# Nanobody mutants against 5-hydroxyisourate hydrolase

The target is 5-hydroxyisourate hydrolase from Pseudomonadota.

Target sequence: MVTHGLAGGGTGMISLSTHALDTLSGRPMQGLQVVLERFDGESWWEMSAAATNEDGRIREWPELEVSGLTAGRYRLTFDLQAWCQQHDRPVFFPEATLTFELDSSLPHYHIPLLFAGYGFSTYRGS

Starting nanobody, numbered sequentially: QVQLVESGGGLVQAGGSLRLSCAASGSIEDALAVGWYRQAPGKQRELVAAILLGGTIIYADSVKGRFTLSRDNAKNTVYLQMNSLKPEDTAVYYCNVMMDDVYWGQGTQVTVSS

Folding the sequences together gives this model.
């Protein structure tokens, strides 16, 4: 049996979105750089990267618009340092990395980031 | 869609108390965050208090010890008890719920006179 290490970006039926919000201001985090990676059992492989739009959202990932994602372990890394520096905010968390499991029980996963400067929160949305 | 309706704002003398309520049109039990923000004239909207998923409550430093945030999931309602009010608390207070989307109420005015 062959493991599916790097095949995670193939013809999957799963989509992924995020929504980044600055809870201190109640405003979306526009221009936040986010990297999506898949774990192959040994290493992490970049699947895509995008910046959040004016509403603080990423709904479609470059190179994945047609193929989608397959079941597996993924992580999102949010570049908080760059965003905080652009907005004259202190940098305590230079990044936030959220690791999660996708499976075929849902066609879509929503993994938001609620950033509060010295804390952040996430949950699995729909 | 969830609609949020604030109530309980008004005019109060310094040192007084007010209780704000925010009624949601549907369940907010699974919300990632529920809480209150405020905006004084000429200032940016700022967080006052929020309950995060898992039960952690965050307060702005300026209101710690004076304001208490609570919720009643059976009534889909969020409350902000504001004690020892100061003129600096004068602002429009907005209810906020973060779940499948970010929802805001229309705002309720709180005016604290000296």
């Amino acid at each position: 049996m062959v493991t599916h290490g790097l095949a995670g970006g193939g013809t999957g039926m799963i989509s992924l979105s995020t929504h980044a919000l600055d809870t201190l201001s109640g405003r979306p985090m526009q221009g936040l750089q986010v990297v999506l990676e898949r774990f192959d059992g040994e290493s992490w492989w970049e699947m895509s990267a995008a910046a959040t739009n004016e509403d603080g959202r990423i709904r479609e990932w470059p190179e994945l618009e047609v193929s989608g994602l397959t079941a597996g372990r993924y992580r999102l890394t949010f570049d908080l340092q760059a965003w905080c520096q652009q907005h004259d905010r202190p940098v305590f968390f230079p990044e936030a990395t959220l690791t999660f499991e996708l499976d075929s029980s849902l066609p879509h996963y929503h993994i938001p980031l609620l950033f509060a400067g010295y804390g952040f929160s996430t949950y699995r949305g729909s | 869609q969830v609609q949020l309706v604030e109530s309980g704002g008004g005019l109060v003398q310094a040192g007084g108390s007010l209780r704000l309520s925010c009624a949601a049109s549907g369940s907010i039990e699974d919300a990632l965050a529920v809480g209150w923000y405020r905006q004084a004239p000429g200032k940016q909207r700022e967080l006052v208090a929020a309950i995060l998923l898992g039960g952690t409550i965050i307060y702005a430093d300026s209101v710690k010890g004076r304001f208490t945030l609570s919720r009643d999931n059976a009534k889909n309602t969020v409350y902000l008890q504001m004690n020892s009010l100061k003129p600096e608390d004068t602002a429009v207070y907005y209810c906020n719920v973060m779940m499948d989307d970010v929802y805001w109420g229309q705002g309720t005015q709180v005016t604290v006179s000296s």

All structures and binding changes are computed predictions, not laboratory measurements.

## 1. Mutant L53Y/D101F/V102L

L53Y/D101F/V102L is expected to be a weaker binder than the starting design, the first baseline. Originally, L53 in CDR2 rests against target Y123, while CDR3 residues D101 and V102 graze target R57 and L21, respectively. The mutant cannot be placed reliably, so its contacts offer no explanation.

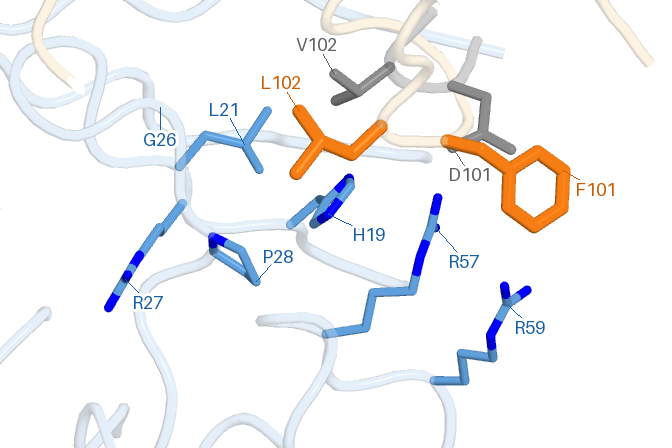
V102L and D101F near target L21 and R57, with old side chains gray, new ones orange and target residues blue. Each close-up shows one of several predicted models, with close polar atoms joined by dashes; the text goes by what most predictions agree on, which may be fewer bonds.

## 2. Mutant L32I/D100G

With L32I/D100G, the nanobody is expected to be a weaker binder. L32 in CDR1 lies against target P112, L114 and Y123, whereas D100 has no stable partner. Branching nearer the backbone at 32 might fit less well, but the mutant's position is uncertain.

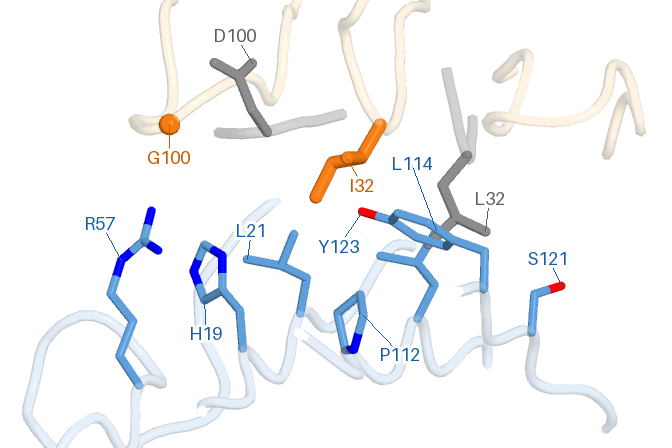
L32I and D100G with target R57, P112, L114 and Y123.

## 3. Mutant L52N/L53I/M98I

L52N/L53I/M98I is expected to be a much weaker binder. In the baseline, L52 brushes target S121, L53 meets target Y123, and M98 in CDR3 covers target L21 and T23. Isoleucine may lack methionine's flexible reach, although no dependable binding mode emerges to test this.

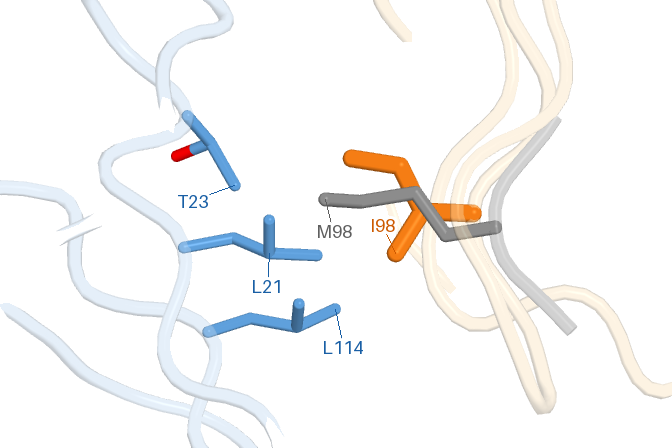
M98I beside target L21, T23 and L114.

## 4. Mutant L32F/L52M/D101R

A weaker binder is expected from L32F/L52M/D101R. The replacements enlarge the side chain facing target P112, L114 and Y123, alter the one near target S121, and put a positive charge near target R57. Crowding or repulsion is plausible, but the mutant's placement is unresolved.

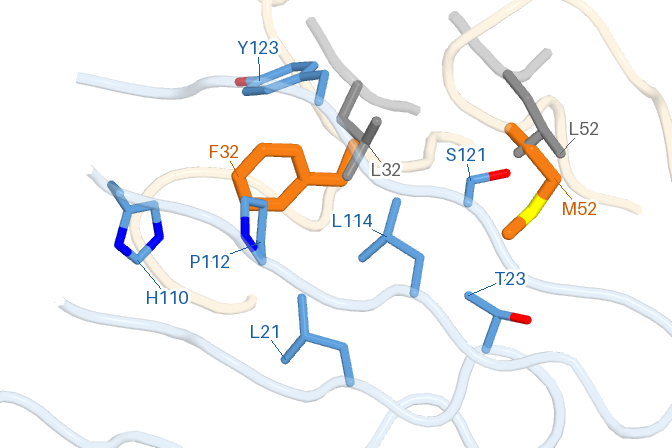
L32F and L52M with target P112, L114, S121 and Y123.

## 5. Mutant L53V/I58L

L53V/I58L is expected to be a stronger binder and becomes the baseline. Both replacements lie in CDR2. The shorter V53 still rests against target Y123, and L58 adds a light touch on target T23 to the existing one on A116. These small differences do not clearly explain the gain.

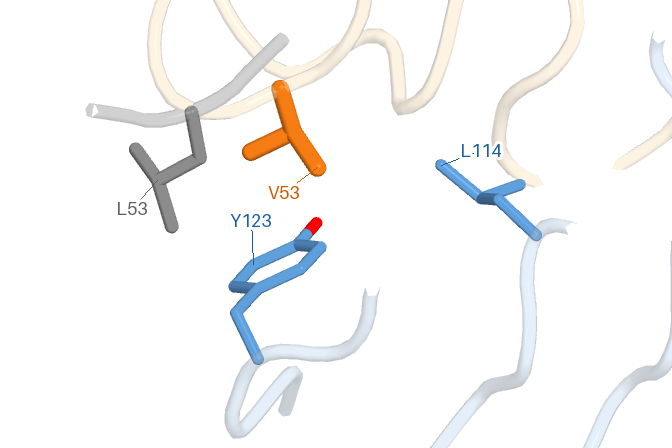
L53V beside target L114 and Y123.

## 6. Mutant V53G/D100E/V102T

V53G/D100E/V102T is expected to be a weaker binder. G53 only skims target L114 and Y123, E100 keeps the backbone hydrogen bond that D100 now makes to target R57, and T102 loses faint contacts with target L21 and P28. Elsewhere, L32 leaves target L114 while gaining H19, and M98 leaves target T23. Reduced nonpolar contact may account for the decline.

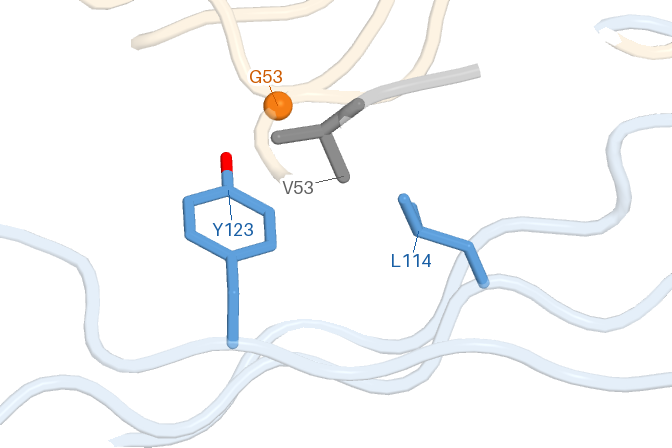
V53G beside target L114 and Y123.

## 7. Mutant L52K/M98Q/D100A

The replacements L52K/M98Q/D100A are expected to yield a much weaker binder. In the baseline, L52 sits against target T23, M98 against target L21, T23 and G26, and D100 forms a backbone hydrogen bond with target R57. Polar side chains may suit the two nonpolar contacts poorly, but the mutant's orientation is too uncertain to tell.

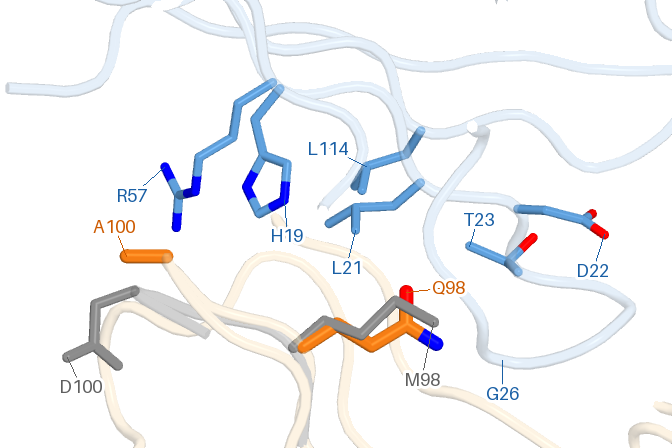
M98Q and D100A, overlaid on the baseline pose, with target L21, T23, G26 and R57.

## 8. Mutant L32I/L58S

L32I/L58S is expected to be a weaker binder. It reshapes the leucine against target L114 and Y123 and shortens the one bordering target T23 and A116. As in mutant 2, I32 accompanies an unreliable placement, though neither mutant isolates it.

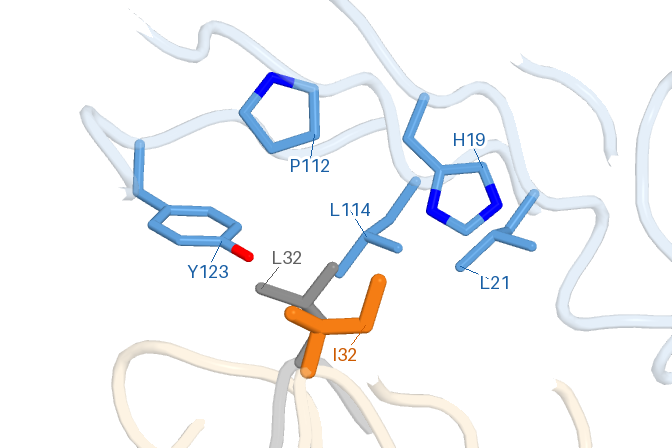
L32I beside target L114 and Y123.

## 9. Mutant L32D/V53G/V102T

L32D/V53G/V102T is expected to be a stronger binder, and all three replacements are carried forward. Where L32 offered only nonpolar contact with target L114 and Y123, D32 hydrogen-bonds to target H19, H110 and Y123 and lies against L21, P112 and Y123. G53 and T102 touch the target lightly. Framework Y37 gains a hydrogen bond to the backbone of target G26, and the backbone bond to target R57 passes from D100 to M99.

Mutant 6 shares V53G/V102T, which suggests that D32 matters here. A short carboxylate can accept hydrogen bonds from histidine and tyrosine side chains, as leucine cannot.

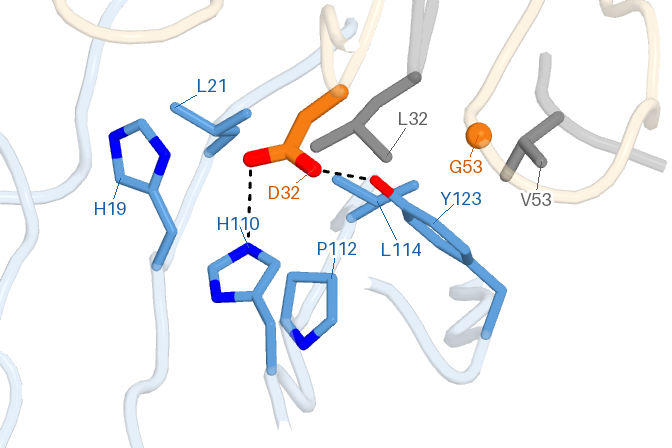
L32D and V53G with target H19, H110, L114 and Y123.

## 10. Mutant D32G/G53Y/N96D

A much weaker binder is expected with D32G/G53Y/N96D. G32 loses all three side-chain hydrogen bonds, D96 in CDR3 gives up a marginal contact with target G26, and the nanobody shifts. Y53 settles against target Y123 and D101 gains a salt bridge with target R57, but these apparently do not compensate.

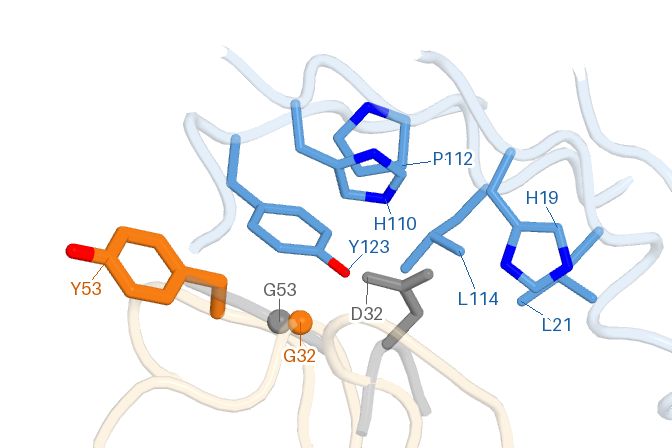
D32G and G53Y with target H19, H110 and Y123.

## 11. Mutant G53L/L58I/T102V

G53L/L58I/T102V is expected to be a much weaker binder. In the baseline, these positions only skirt the target, near L114/Y123, T23/A116 and G26/P28, respectively. The mutant has no well-defined binding mode. It equals the starting design plus L32D, so D32 appears to need support from at least one of these positions.

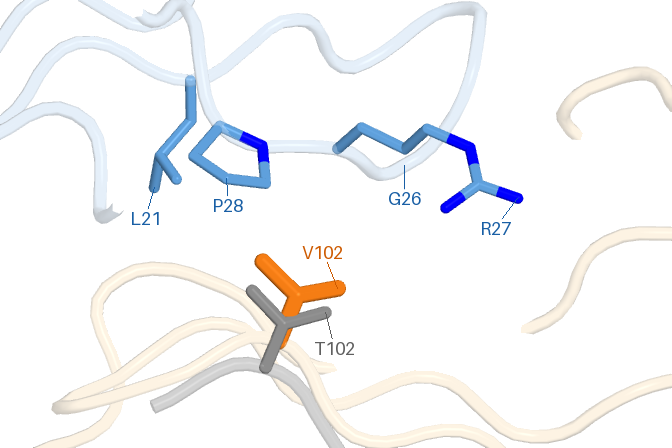
T102V near target L21, G26 and P28.

## 12. Mutant D32T/L58P/T102S

With D32T/L58P/T102S, the design is expected to be a much weaker binder. T32 lies against target L21, L114 and Y123 but makes none of aspartate's hydrogen bonds, and P58 has no lasting contact. S102 gains a hydrogen bond to the backbone of target G26, which probably cannot offset the lost polar network.

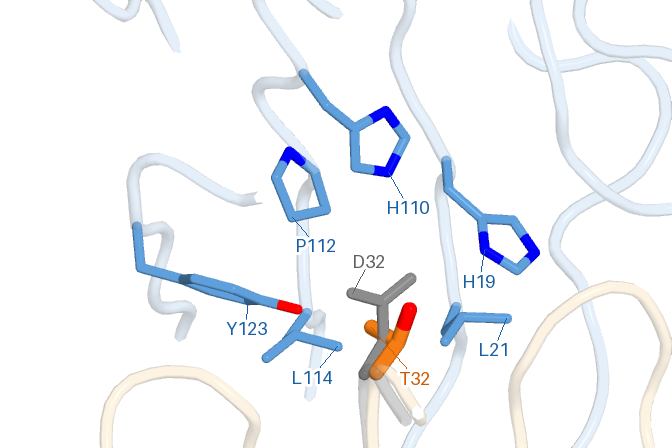
D32T with target H19, L21, H110 and Y123.

## 13. Mutant L52G/D100E/D101G

L52G/D100E/D101G is expected to be a much stronger binder and becomes the baseline. D100 only grazed target R57, whereas the longer E100 forms salt bridges with target R57 and R59, despite lying near target D55. G101 exchanges an acid close to target D55 for a backbone hydrogen bond to it. G52 keeps only a trace of leucine's contact with target L114.

Better charge matching plausibly drives the gain. E100 formed no salt bridges in mutant 6, so it may depend on its neighbors, perhaps the flexible G101.

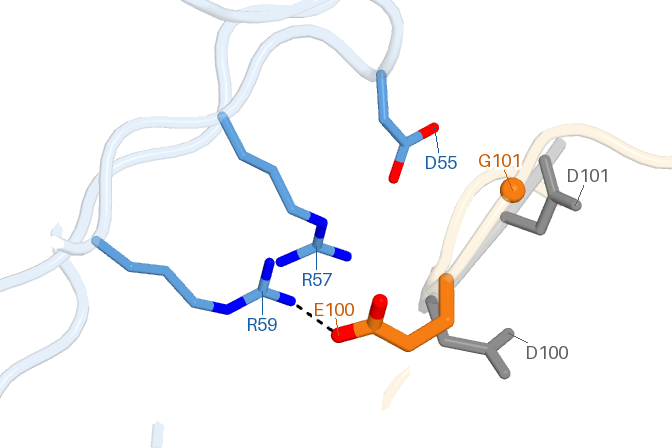
D100E and D101G with target D55, R57 and R59.

## 14. Mutant G53L/E100D/G101D

G53L/E100D/G101D is expected to be a much weaker binder. L53 makes fuller contact with target Y123, but D100 loses both salt bridges and D101 loses the backbone bond to target D55. The result is consistent with positions 100 and 101 supplying much of the preceding gain.

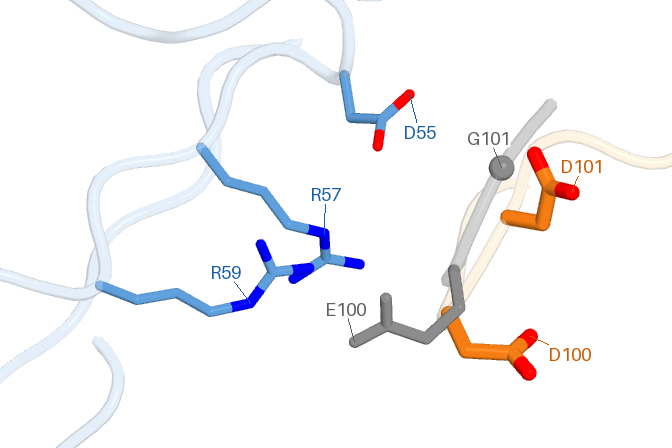
E100D and G101D with target D55, R57 and R59.

## 15. Mutant G52K/L58E/E100L

G52K/L58E/E100L is expected to give a much weaker binder. K52 reaches target L114, and E58 remains peripheral. L100 makes a backbone hydrogen bond with target R57 but cannot form salt bridges, a likely cost. G101 also loses its bond to target D55, and framework L47 leaves target L24.

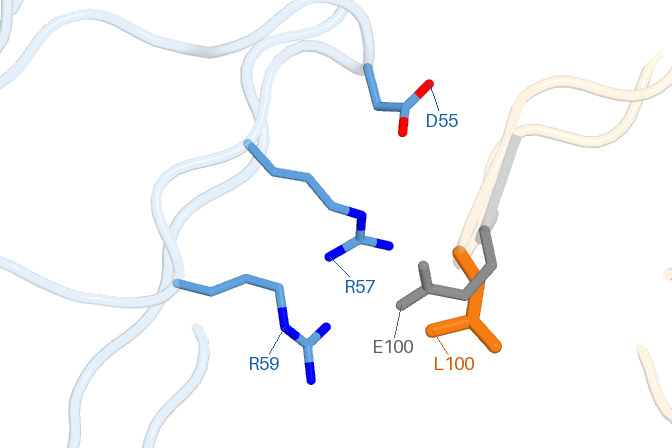
E100L with target D55, R57 and R59.

## 16. Mutant E100Q/T102R

For E100Q/T102R, the expectation is a much weaker binder. Q100 keeps glutamate's length without the charge that pairs with target R57 and R59. R102 puts a long cation where threonine bordered target G26, P28 and D55. Either could be responsible, and the mutant cannot be positioned with confidence.

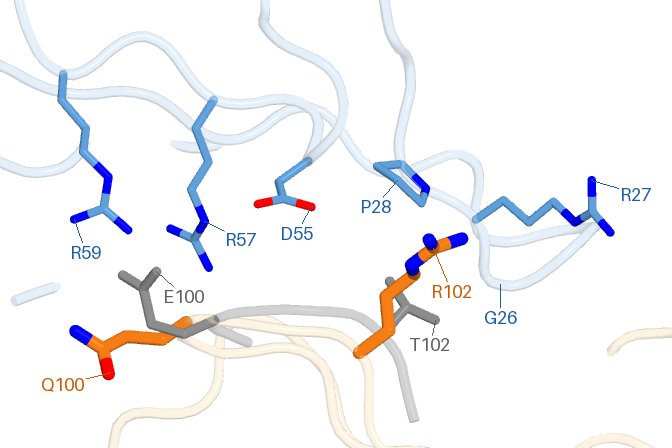
E100Q and T102R with target G26, P28, D55, R57 and R59.

## 17. Mutant M99E/E100D

M99E/E100D is expected to be a weaker binder. E99 preserves the backbone hydrogen bond to target R57, but D100 forms neither salt bridge and G101 loses its bond to target D55. Aspartate again appears too short, and a neighboring acid does not substitute.

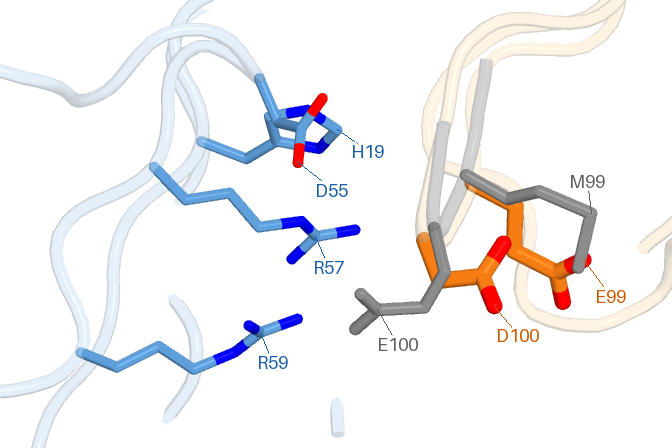
M99E and E100D with target D55, R57 and R59.

## 18. Mutant G54S/L58F/N96D

The G54S/L58F/N96D nanobody is expected to be a much weaker binder. S54 in CDR2 moves into contact with target Y123, while F58 only brushes target L114, A116 and S121. D96 loses the hydrogen bond N96 makes to the backbone of target G26, possibly because aspartate lacks the amide donor. The salt bridge between E100 and target R59 also disappears.

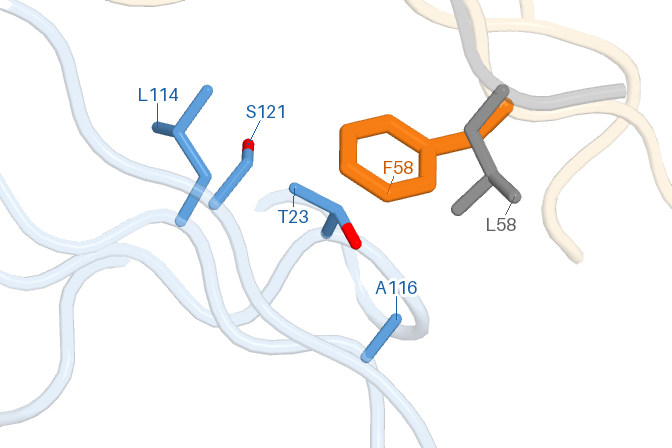
L58F with target T23, L114, A116 and S121.

## Final design and what the predictions favor

Mutant 13 is the best overall and is expected to be a much stronger binder than the start, with a confidently modelled interface. It carries L32D/L52G/L53G/I58L/D100E/D101G/V102T.

Final sequence: QVQLVESGGGLVQAGGSLRLSCAASGSIEDADAVGWYRQAPGKQRELVAAIGGGGTILYADSVKGRFTLSRDNAKNTVYLQMNSLKPEDTAVYYCNVMMEGTYWGQGTQVTVSS

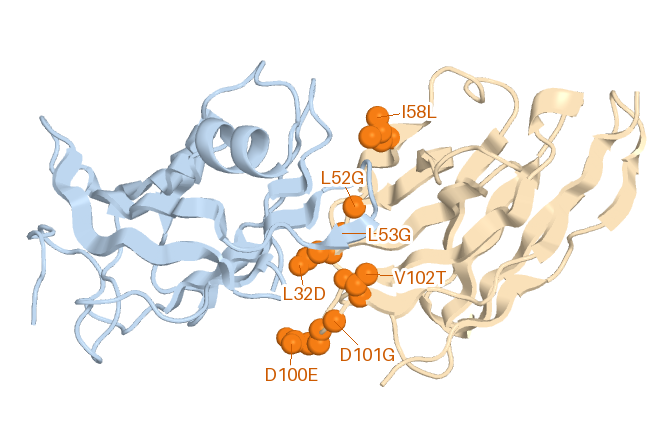
The final complex, with the target pale blue, the nanobody pale orange and side chains differing from the start as orange spheres.

The predictions favor two acidic anchors on the nanobody: aspartate at 32 for target H19, H110 and Y123, and the longer glutamate at 100 for target R57 and R59. The backbones of M99 and G101 support the latter by bonding to target R57 and D55.

The target stretch from L21 to R27 takes hydrogen bonds from Y37 and N96 and nonpolar contact from M98, L47 and W104. The framework residues among these are never varied. Glycine at 52 and 53, leucine at 58 and threonine at 102 accompany the best result, but their individual contributions are unresolved.

Once both anchors are in place, the predictions argue against shortening or neutralizing E100 or returning an acid to 101, near target D55. Replacing D32 or acidifying N96 also fares poorly, although every such warning rests on combined replacements.